An aspartate juts from the middle of a helix on this target, with more acidic side chains just before it and a patch of isoleucine and alanine just after. The target is the ParE-like toxin domain-containing protein of a type II toxin-antitoxin system from Gammaproteobacteria, and the binder is a 117-residue nanobody. Every complex described here was modeled, and every binding outcome is a prediction rather than a measurement.

Target sequence: MSGELSEAGIEVYESPVFKKALDMLCDEDVAIIEDEIDIIIANPEIGQQKRGDLSYLRVHKFSLNGQQVLLGYNWQEEKLTLHLLMKISTITPKSVARLI

Starting nanobody: QVQLQESGGGLVQAGGSLRLSCKASGITFSTYDMTWYRQAPGKERELVALITTSGRTYTVDSVKGRFTISRDNVQNTVYLEMNNLKPEDTAVYYCNAQNSDGNLRYWGQGTQVTVSS

Modelled complex:
């Protein structure tokens, strides 16, 4: 017999900043981002938790077309909030350096 | 009705190999990410490996190079090939199916893997 079936959902939310970043990507790149989101759902502690005033944020780092990408998220009680998505190779303000 | 049925577990000596299978029914299998988790007595369930609908894989560091996840969308089956098994791999292994939003998640009943020293 099959095991217990669960339809309890994971709540996934996207910040406006994350959504805009995702909308700028081609379909192939979006598919890779979606795969990385699924990995986070399967293992929410994969991202490095940040410190201090950024402690609500975990950052998952992965490669997209040879370029390092940061996905900032929060995981709390079956709720995933996708906060930011950015490429490291961009010249960035000092605040981004804290995410690396 | 959705069913996930694991098989292939058992008792094996350290350094040995096993191949786990999980056959799914009642879903459009090719549209689900498939995942293996494991749970040892007194420990929390942990991710082992994931394979996406496109066939991309992720494997946790503790088993990387030793375990391989794969899928057969014709047979509606996901596999976990486990090589160079260690006593710390002893656990109940669970199959999981999840659609892209995480709204629908199904679990198998698990199969026991016991690795003796």
């Amino acid at each position: 017999m099959s095991g217990e079936l669960s339809e309890a959902g994971i709540e996934v939310y996207e910040s406006p900043v994350f959504k805009k970043a995702l909308d700028m990507l081609c379909d192939e790149d979006v598919a890779i981002i979606e795969d990385e989101i699924d990995i986070i759902i399967a293992n929410p502690e994969i991202g490095q938790q940040k410190r201090g005033d950024l402690s609500y944020l975990r950052v998952h780092k992965f490669s997209l077309n040879g370029q390092q990408v940061l996905l900032g998220y929060n995981w709390q009680e079956e709720k995933l909030t996708l906060h930011l998505l950015m490429k490291i190779s961009t010249i960035t303000p000092k605040s981004v350096a804290r995410l690396i | 009705q959705v069913q996930l049925q694991e098989s292939g577990g058992g008792l094996v000596q350290a350094g040995g190999s096993l191949r786990l299978s999980c056959k799914a029914s009642g879903i459009t299998f090719s549209t689900y990410d498939m995942t293996w988790y494991r749970q040892a007595p007194g420990k929390e369930r942990e991710l082992v490996a994931l394979i996406t609908t496109s066939g991309r894989t992720y494997t946790v560091d503790s088993v990387k190079g030793r375990f391989t996840i794969s899928r057969d969308n014709v047979q509606n089956t996901v596999y976990l090939e486990m090589n160079n098994l260690k006593p710390e791999d002893t656990a109940v292994y669970y199959c999981n199916a999840q659609n892209s939003d995480g709204n629908l998640r199904y679990w198998g009943q698990g199969t026991q893997v016991t690795v003796s020293s």

That aspartate is the target's Asp38, with residues numbered sequentially along each chain rather than by an antibody scheme. In the starting design, which served as the first lead, the binder's CDR1 and CDR2 loops and part of its framework faced the helix, while CDR3 reached the target's Ile10 and Glu78. All changes were made to the binder.

## Trial 1: Position 105

With Arg105→Tyr present, the binder's hold on the target was predicted to loosen. Arginine had rested against the target's Ile10 and formed a salt bridge with Glu78. Tyrosine kept Ile10 and added Ala8, but its neutral ring could not replace the charge pair, which probably explains the loss.

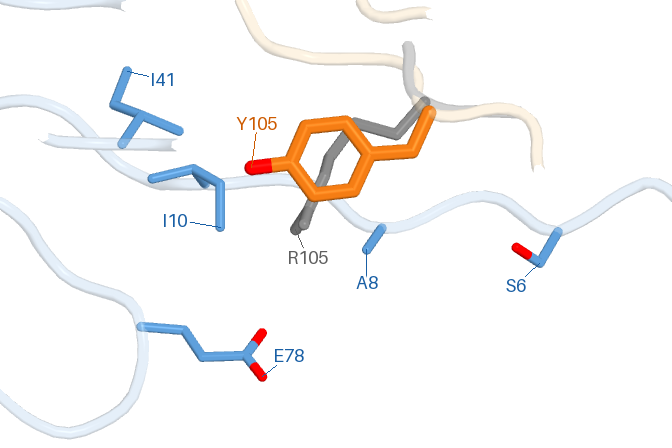
Arg105→Tyr near the target's Ala8, Ile10 and Glu78, with the old side chain gray, the new one orange and target residues blue. Each close-up shows one of several predicted models, with close polar atoms joined by dashes; the discussion ignores those that don't recur across predictions.

## Trial 2: Positions 56, 102 and 103

For the Arg56→Tyr + Gly102→Leu + Asn103→His variant, modeled binding was worse. Tyrosine still lay against the target's Asp35 and Glu36, but offered a hydrogen bond to Glu36 where arginine had made salt bridges. In CDR3, Gly102's backbone bond to the target's Ile10 disappeared, and His103 made one to Gly9. The missing charge is a plausible cause, though the changes were not separated.

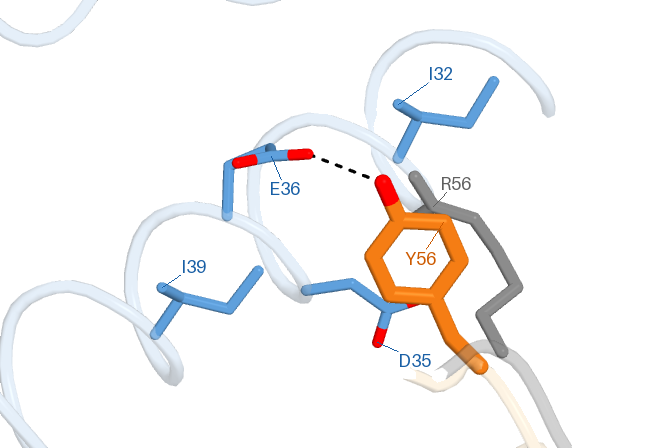
Arg56→Tyr beside the target's Asp35, Glu36 and Ile39.

## Trial 3: Positions 50, 52 and 102

After Leu50→Arg + Thr52→Ser + Gly102→Ala, predicted affinity was far lower. The variant could not be placed reliably on the target, so its contacts are unknown. Leu50 had covered the target's Ile39, and a charged arginine may be a poor partner for that nonpolar surface.

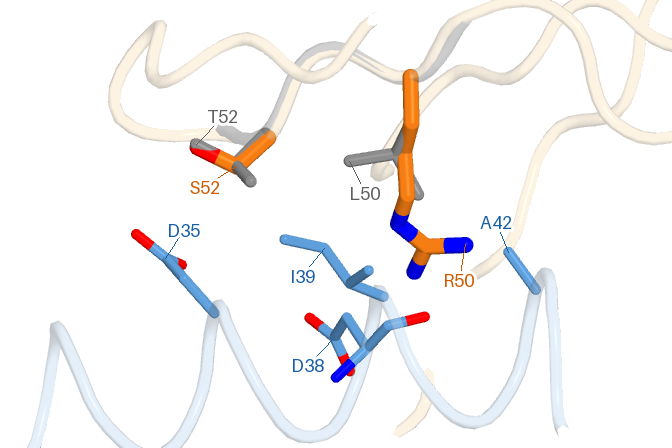
Leu50→Arg + Thr52→Ser, laid onto the earlier pose, near the target's Asp35, Asp38 and Ile39.

## Trial 4: Positions 56, 58 and 106

Adding Arg56→Lys + Tyr58→Arg + Tyr106→Phe was expected to make binding much weaker. Again, no trustworthy arrangement emerged. Tyr58 had leaned on the target's Ile39 and Ile46, so charge aimed at the hydrophobic patch is one suspect, but the other changes may have contributed.

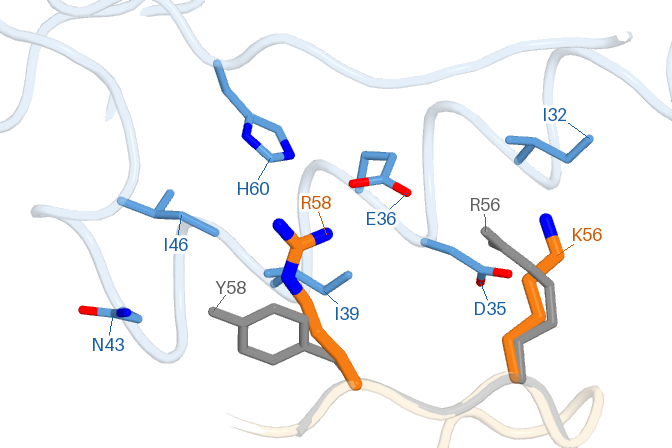
Tyr58→Arg + Arg56→Lys, laid onto the earlier pose, near the target's Asp35, Glu36, Ile39 and Ile46.

## Trial 5: Positions 58, 104 and 105

Following Tyr58→Phe + Leu104→Phe + Arg105→Pro, the target was predicted to be bound less well than by the current lead. Phe58 preserved the contacts with the target's Ile39 and Ile46, and Phe104 only grazed Glu7. The likelier trouble was Pro105, which met the target's Glu7 but gave up Ile10 and Glu78. The binder's Gly102 also lost its backbone bond.

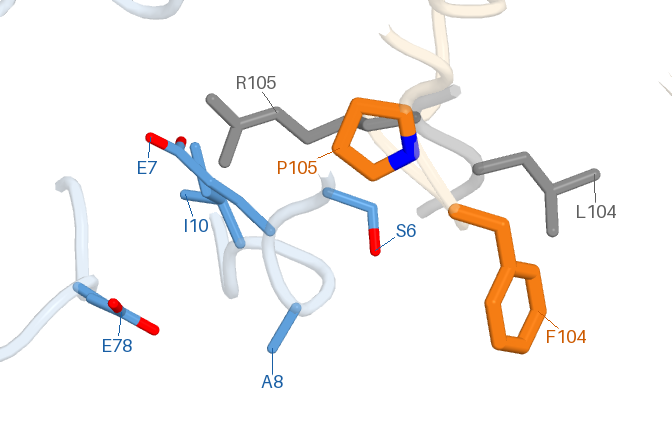
Arg105→Pro + Leu104→Phe near the target's Glu7, Ile10 and Glu78.

## Trial 6: Positions 102, 104 and 105

The Gly102→Phe + Leu104→Asn + Arg105→His changes hurt computed binding. The backbone bond to the target's Ile10 and the salt bridge to Glu78 vanished, and none of the new residues made firm contact. Histidine is shorter than arginine and mostly uncharged, which probably made it a poor substitute.

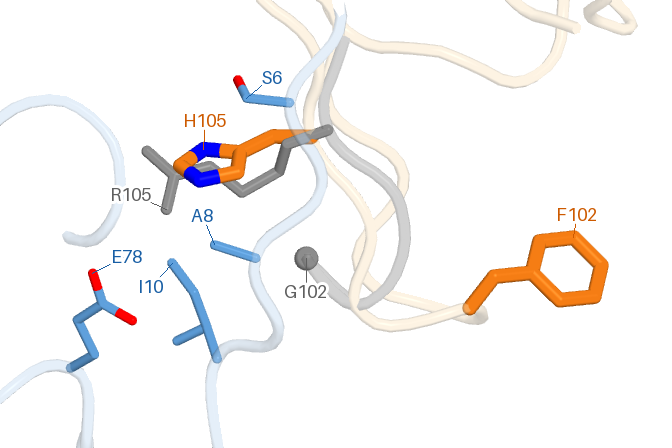
Arg105→His + Gly102→Phe near the target's Ala8, Ile10 and Glu78.

## Trial 7: Positions 33, 50 and 58

With Asp33→Phe + Leu50→Ile + Tyr58→Gln in place, the predicted hold stayed about the same. Phe33 removed a negative charge beside the target's Asp38 and settled against that residue, Ile41 and Ala42, while Ile50 still covered Ile39. Gln58, however, largely let go of the target's Ile39 and Ile46. Gains and losses may have canceled, and the starting design remained the lead.

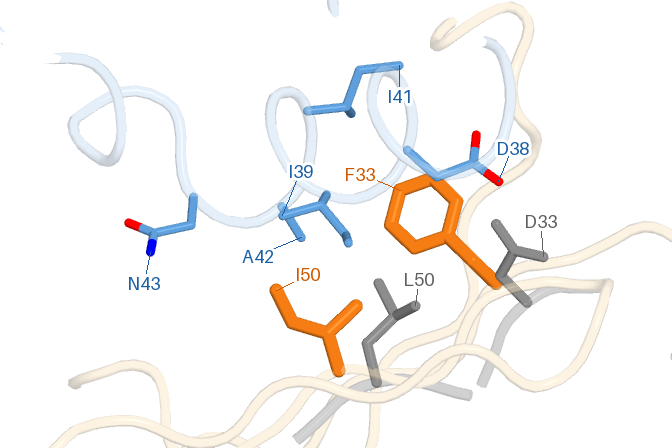
Leu50→Ile + Asp33→Phe beside the target's Asp38, Ile39, Ile41 and Ala42.

## Trial 8: Positions 56, 100 and 106

For the Arg56→Gln + Ser100→His + Tyr106→Val variant, the interface was predicted to bind worse. His100 gained a hydrogen bond to the target's Asp38, and Val106 stayed on the fringe. Neutral Gln56 lost the salt bridges to the target's Asp35 and Glu36, which may have outweighed the new bond.

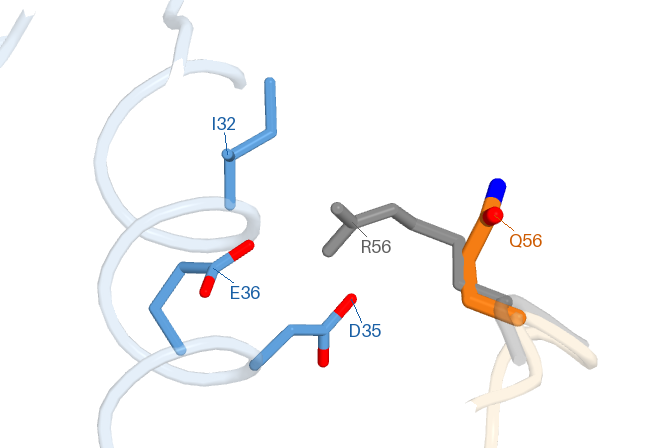
Arg56→Gln beside the target's Asp35 and Glu36.

## Trial 9: Position 33

After Asp33→Thr, computed affinity was about the same, and the change was not kept. Threonine replaced a like-charge encounter with the target's Asp38 with a hydrogen bond. That looks favorable, and the contacts do not explain why it made so little difference.

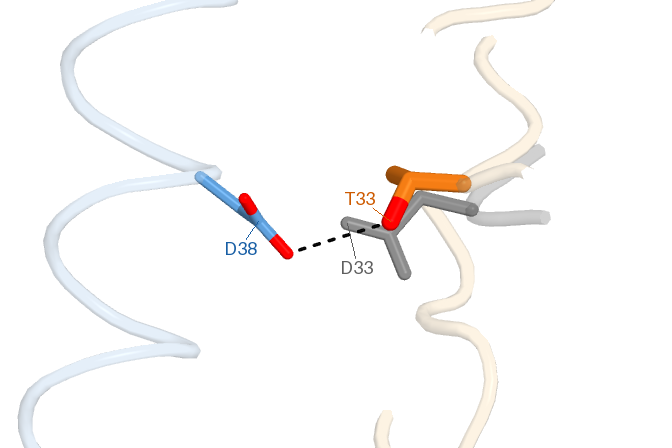
Asp33→Thr beside the target's Asp38.

## Trial 10: Positions 33, 58 and 101

Adding Asp33→Thr + Tyr58→His + Asp101→Asn was predicted to tighten binding, and this variant became the current lead. Thr33 both touched and hydrogen-bonded to the target's Asp38, His58 kept Ile39 but not Ile46, and Asn101 had no stable partner. Removing two negative charges may have suited this acidic site. Since Thr33 alone had been neutral, the gain apparently needed at least one of the other changes.

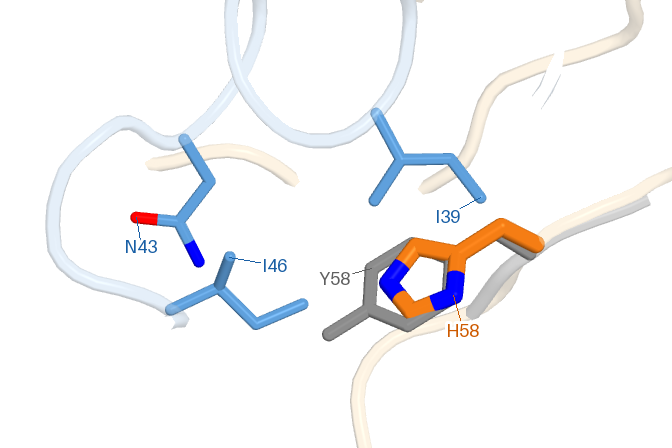
Tyr58→His near the target's Ile39, Asn43 and Ile46.

## Trial 11: Position 105

Following Arg105→His, modeled binding fell below that of the current lead. In that lead, Arg105 formed salt bridges with the target's Glu7 and Glu78, bonded to the Ala8 backbone and lay along Gly9 and Ile10. Histidine retained only a backbone bond to Glu7, suggesting that arginine's reach and charge did most of the work here.

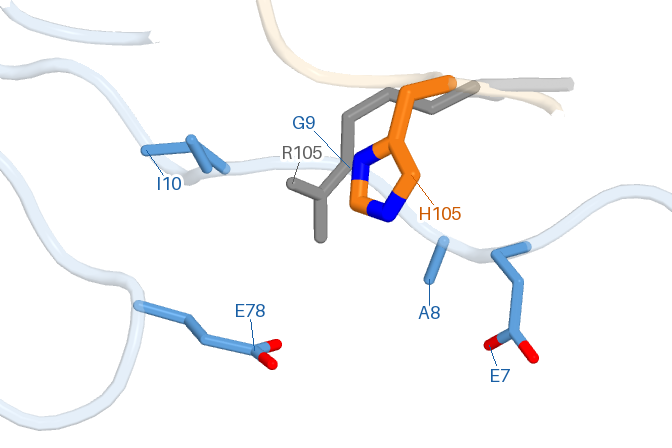
Arg105→His near the target's Glu7, Ala8, Ile10 and Glu78.

## Trial 12: Positions 58, 100 and 104

The His58→Met + Ser100→His + Leu104→Tyr changes helped predicted binding, and all were carried forward. Where serine had only brushed the target's Asp38, His100 hydrogen-bonded to it and nestled against Glu34 and Ile37. Met58 contacted the target's Ile39 and Asn43, while Tyr104 remained peripheral. Histidine's larger, polar ring is the most visible explanation, but it was never tested alone, and it had not rescued the variant lacking Arg56 in trial 8.

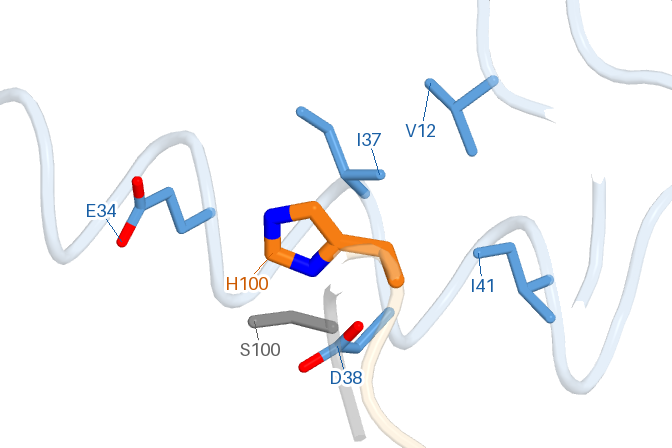
Ser100→His beside the target's Glu34, Ile37, Asp38 and Ile41.

## Trial 13: Position 106

With Tyr106→Gly present, the binder's hold was expected to loosen. The ring's contact with the target's Ser6 was gone, and the neighboring Arg105 lost its grip on the target's Glu7. Tyrosine may help steady this stretch of CDR3 in a way that flexible glycine cannot.

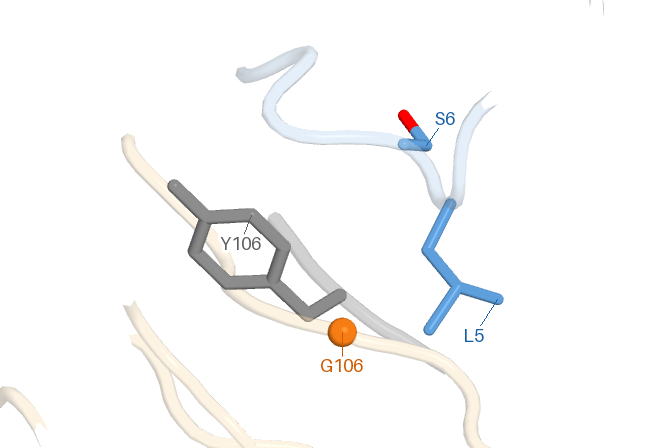
Tyr106→Gly near the target's Leu5 and Ser6.

## Trial 14: Positions 52, 54 and 106

For the Thr52→Asn + Ser54→Ile + Tyr106→Ala variant, computed binding was far worse. Asn52 still bonded to the target's Asp35 but left Ile39, Ile54 had no hydroxyl to offer Asp35, and Ala106 scarcely reached Ser6. The whole binder shifted, and its Arg56 switched its salt bridge from the target's Glu36 to Asp35. No single change can be assigned the blame.

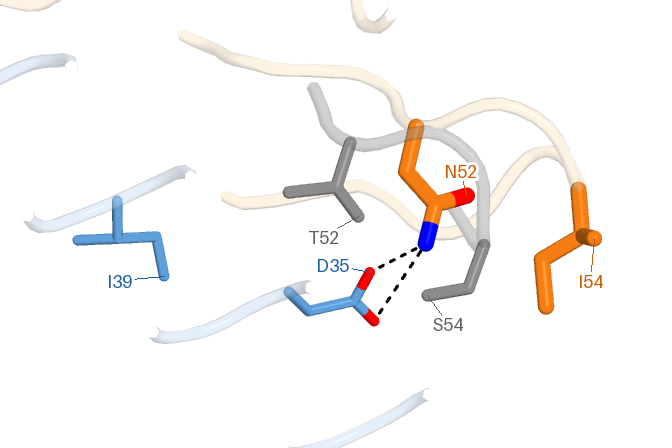
Thr52→Asn + Ser54→Ile beside the target's Asp35 and Ile39.

## Trial 15: Position 105

After Arg105→Glu, predicted affinity dropped sharply. Glutamate kept none of arginine's contacts, probably because the target's Glu7 and Glu78 repelled it. The damage spread along CDR3, where Asn103 lost its backbone bond to the target's Gly9 and Tyr106 came away from Ser6.

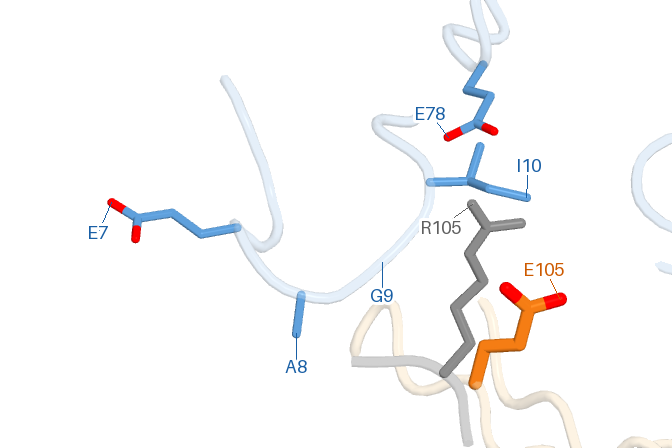
Arg105→Glu near the target's Glu7, Ile10 and Glu78.

## Trial 16: Positions 33, 58 and 105

Adding Thr33→Lys + Met58→His + Arg105→Val made modeled binding much weaker. The complex was too uncertain for its contacts to be read. Valine cannot form arginine's salt bridges, which fits the earlier losses at position 105, although the other changes may also have mattered.

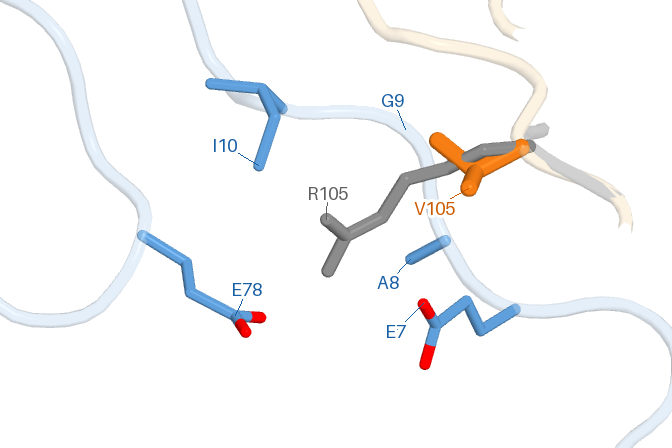
Arg105→Val, laid onto the earlier pose, near the target's Glu7, Ile10 and Glu78.

## Trial 17: Positions 56, 102 and 106

Following Arg56→Ser + Gly102→Thr + Tyr106→Asp, the target was predicted to be bound far worse than by the current lead. Ser56 lost the salt bridge to the target's Glu36 and the contact with Ile39, and Thr102 found no lasting partner. Asp106 only skimmed the target's Ser6. Removing a positive charge while adding a negative one probably compounded the lost packing.

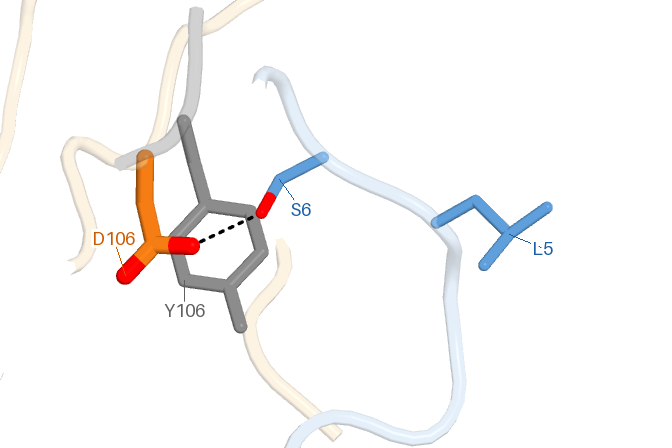
Tyr106→Asp near the target's Leu5 and Ser6.

## Trial 18: Position 102

The Gly102→Arg change helped computed binding and gave a new lead. Like glycine, arginine made only glancing contact with the target's Gly9, so direct contacts do not explain the gain. Elsewhere, the binder's Ser54, Gln98 and His100 gained hydrogen bonds to the target's Asp35, Asp38 and Glu34, respectively, while Thr33 lost its bond to Asp38. Longer-range attraction to the acidic surface or a subtle loop adjustment could be responsible.

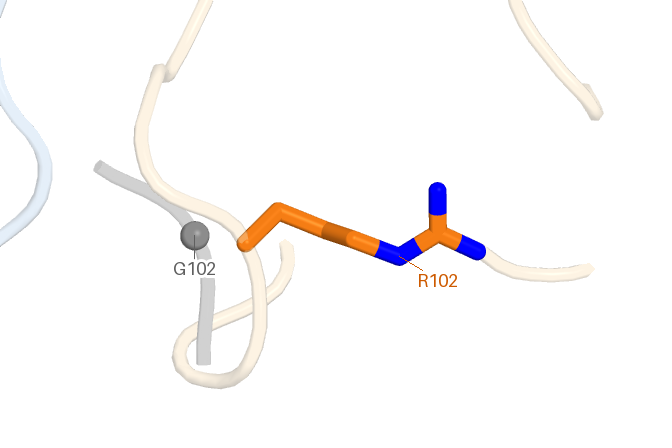
Gly102→Arg, with no target residue close enough to be drawn.

## Trial 19: Position 99

With Asn99→Thr present, the predicted hold was essentially unchanged, and the current lead stayed. Thr99 hydrogen-bonded to the target's Asp38, which asparagine had hardly touched, and Thr33 regained its own bond there. The bonds just gained by the binder's Ser54, Gln98 and His100 were lost, suggesting a roughly even trade.

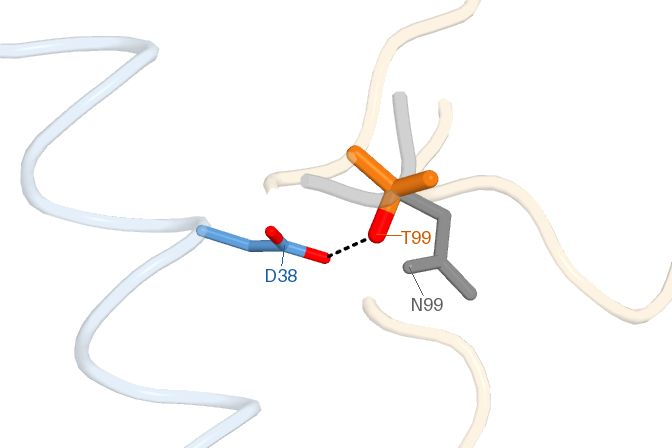
Asn99→Thr beside the target's Asp38.

## What this target wants

The best design was the lead from trial 18, with a confidently modeled interface and far better predicted binding than the start. It carried Asp33→Thr + Tyr58→Met + Ser100→His + Asp101→Asn + Gly102→Arg + Leu104→Tyr.

Final nanobody: QVQLQESGGGLVQAGGSLRLSCKASGITFSTYTMTWYRQAPGKERELVALITTSGRTMTVDSVKGRFTISRDNVQNTVYLEMNNLKPEDTAVYYCNAQNHNRNYRYWGQGTQVTVSS

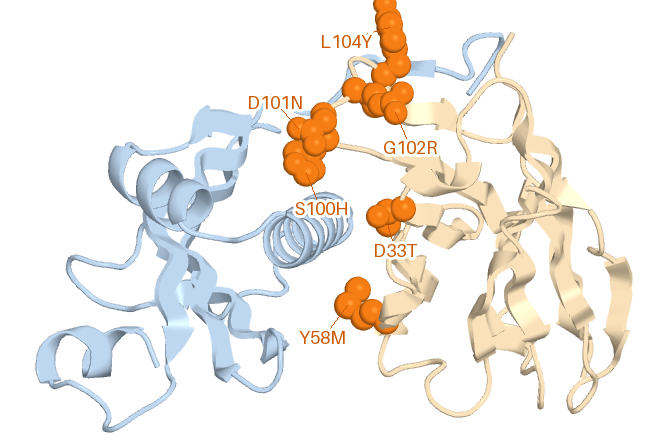
The final complex, with the target pale blue, the binder pale orange and side chains that differ from the start shown as orange spheres.

The predictions favor long, positive side chains facing the target's acids, with the binder's Arg105 paired with Glu7 and Glu78 and its Arg56 with Glu36. Every variant that replaced either fared worse, although only position 105 was tested alone. Along the helix, they favor hydrogen-bonding groups: small hydroxyl side chains at binder positions 52 to 54 for the target's Asp35, and Gln98 and His100 around its Asp38.

The nonpolar patch at the target's Ile39 and Ala42 appears to suit uncharged partners, such as leucine at binder position 50, with more latitude at 58. At the other end of the site, the predictions favor keeping the binder's Tyr106 against the target's Ser6, amid the backbone bonds made by binder residues 103, 105 and 107.

The leads improved as they shed acidic residues and gained positive charge, but placement seemed to matter. The predictions argue against acidic side chains near the target's carboxylates, against trimming Arg56, Arg105 or Tyr106 and, more tentatively, against pointing arginine at the hydrophobic patch from position 50 or 58.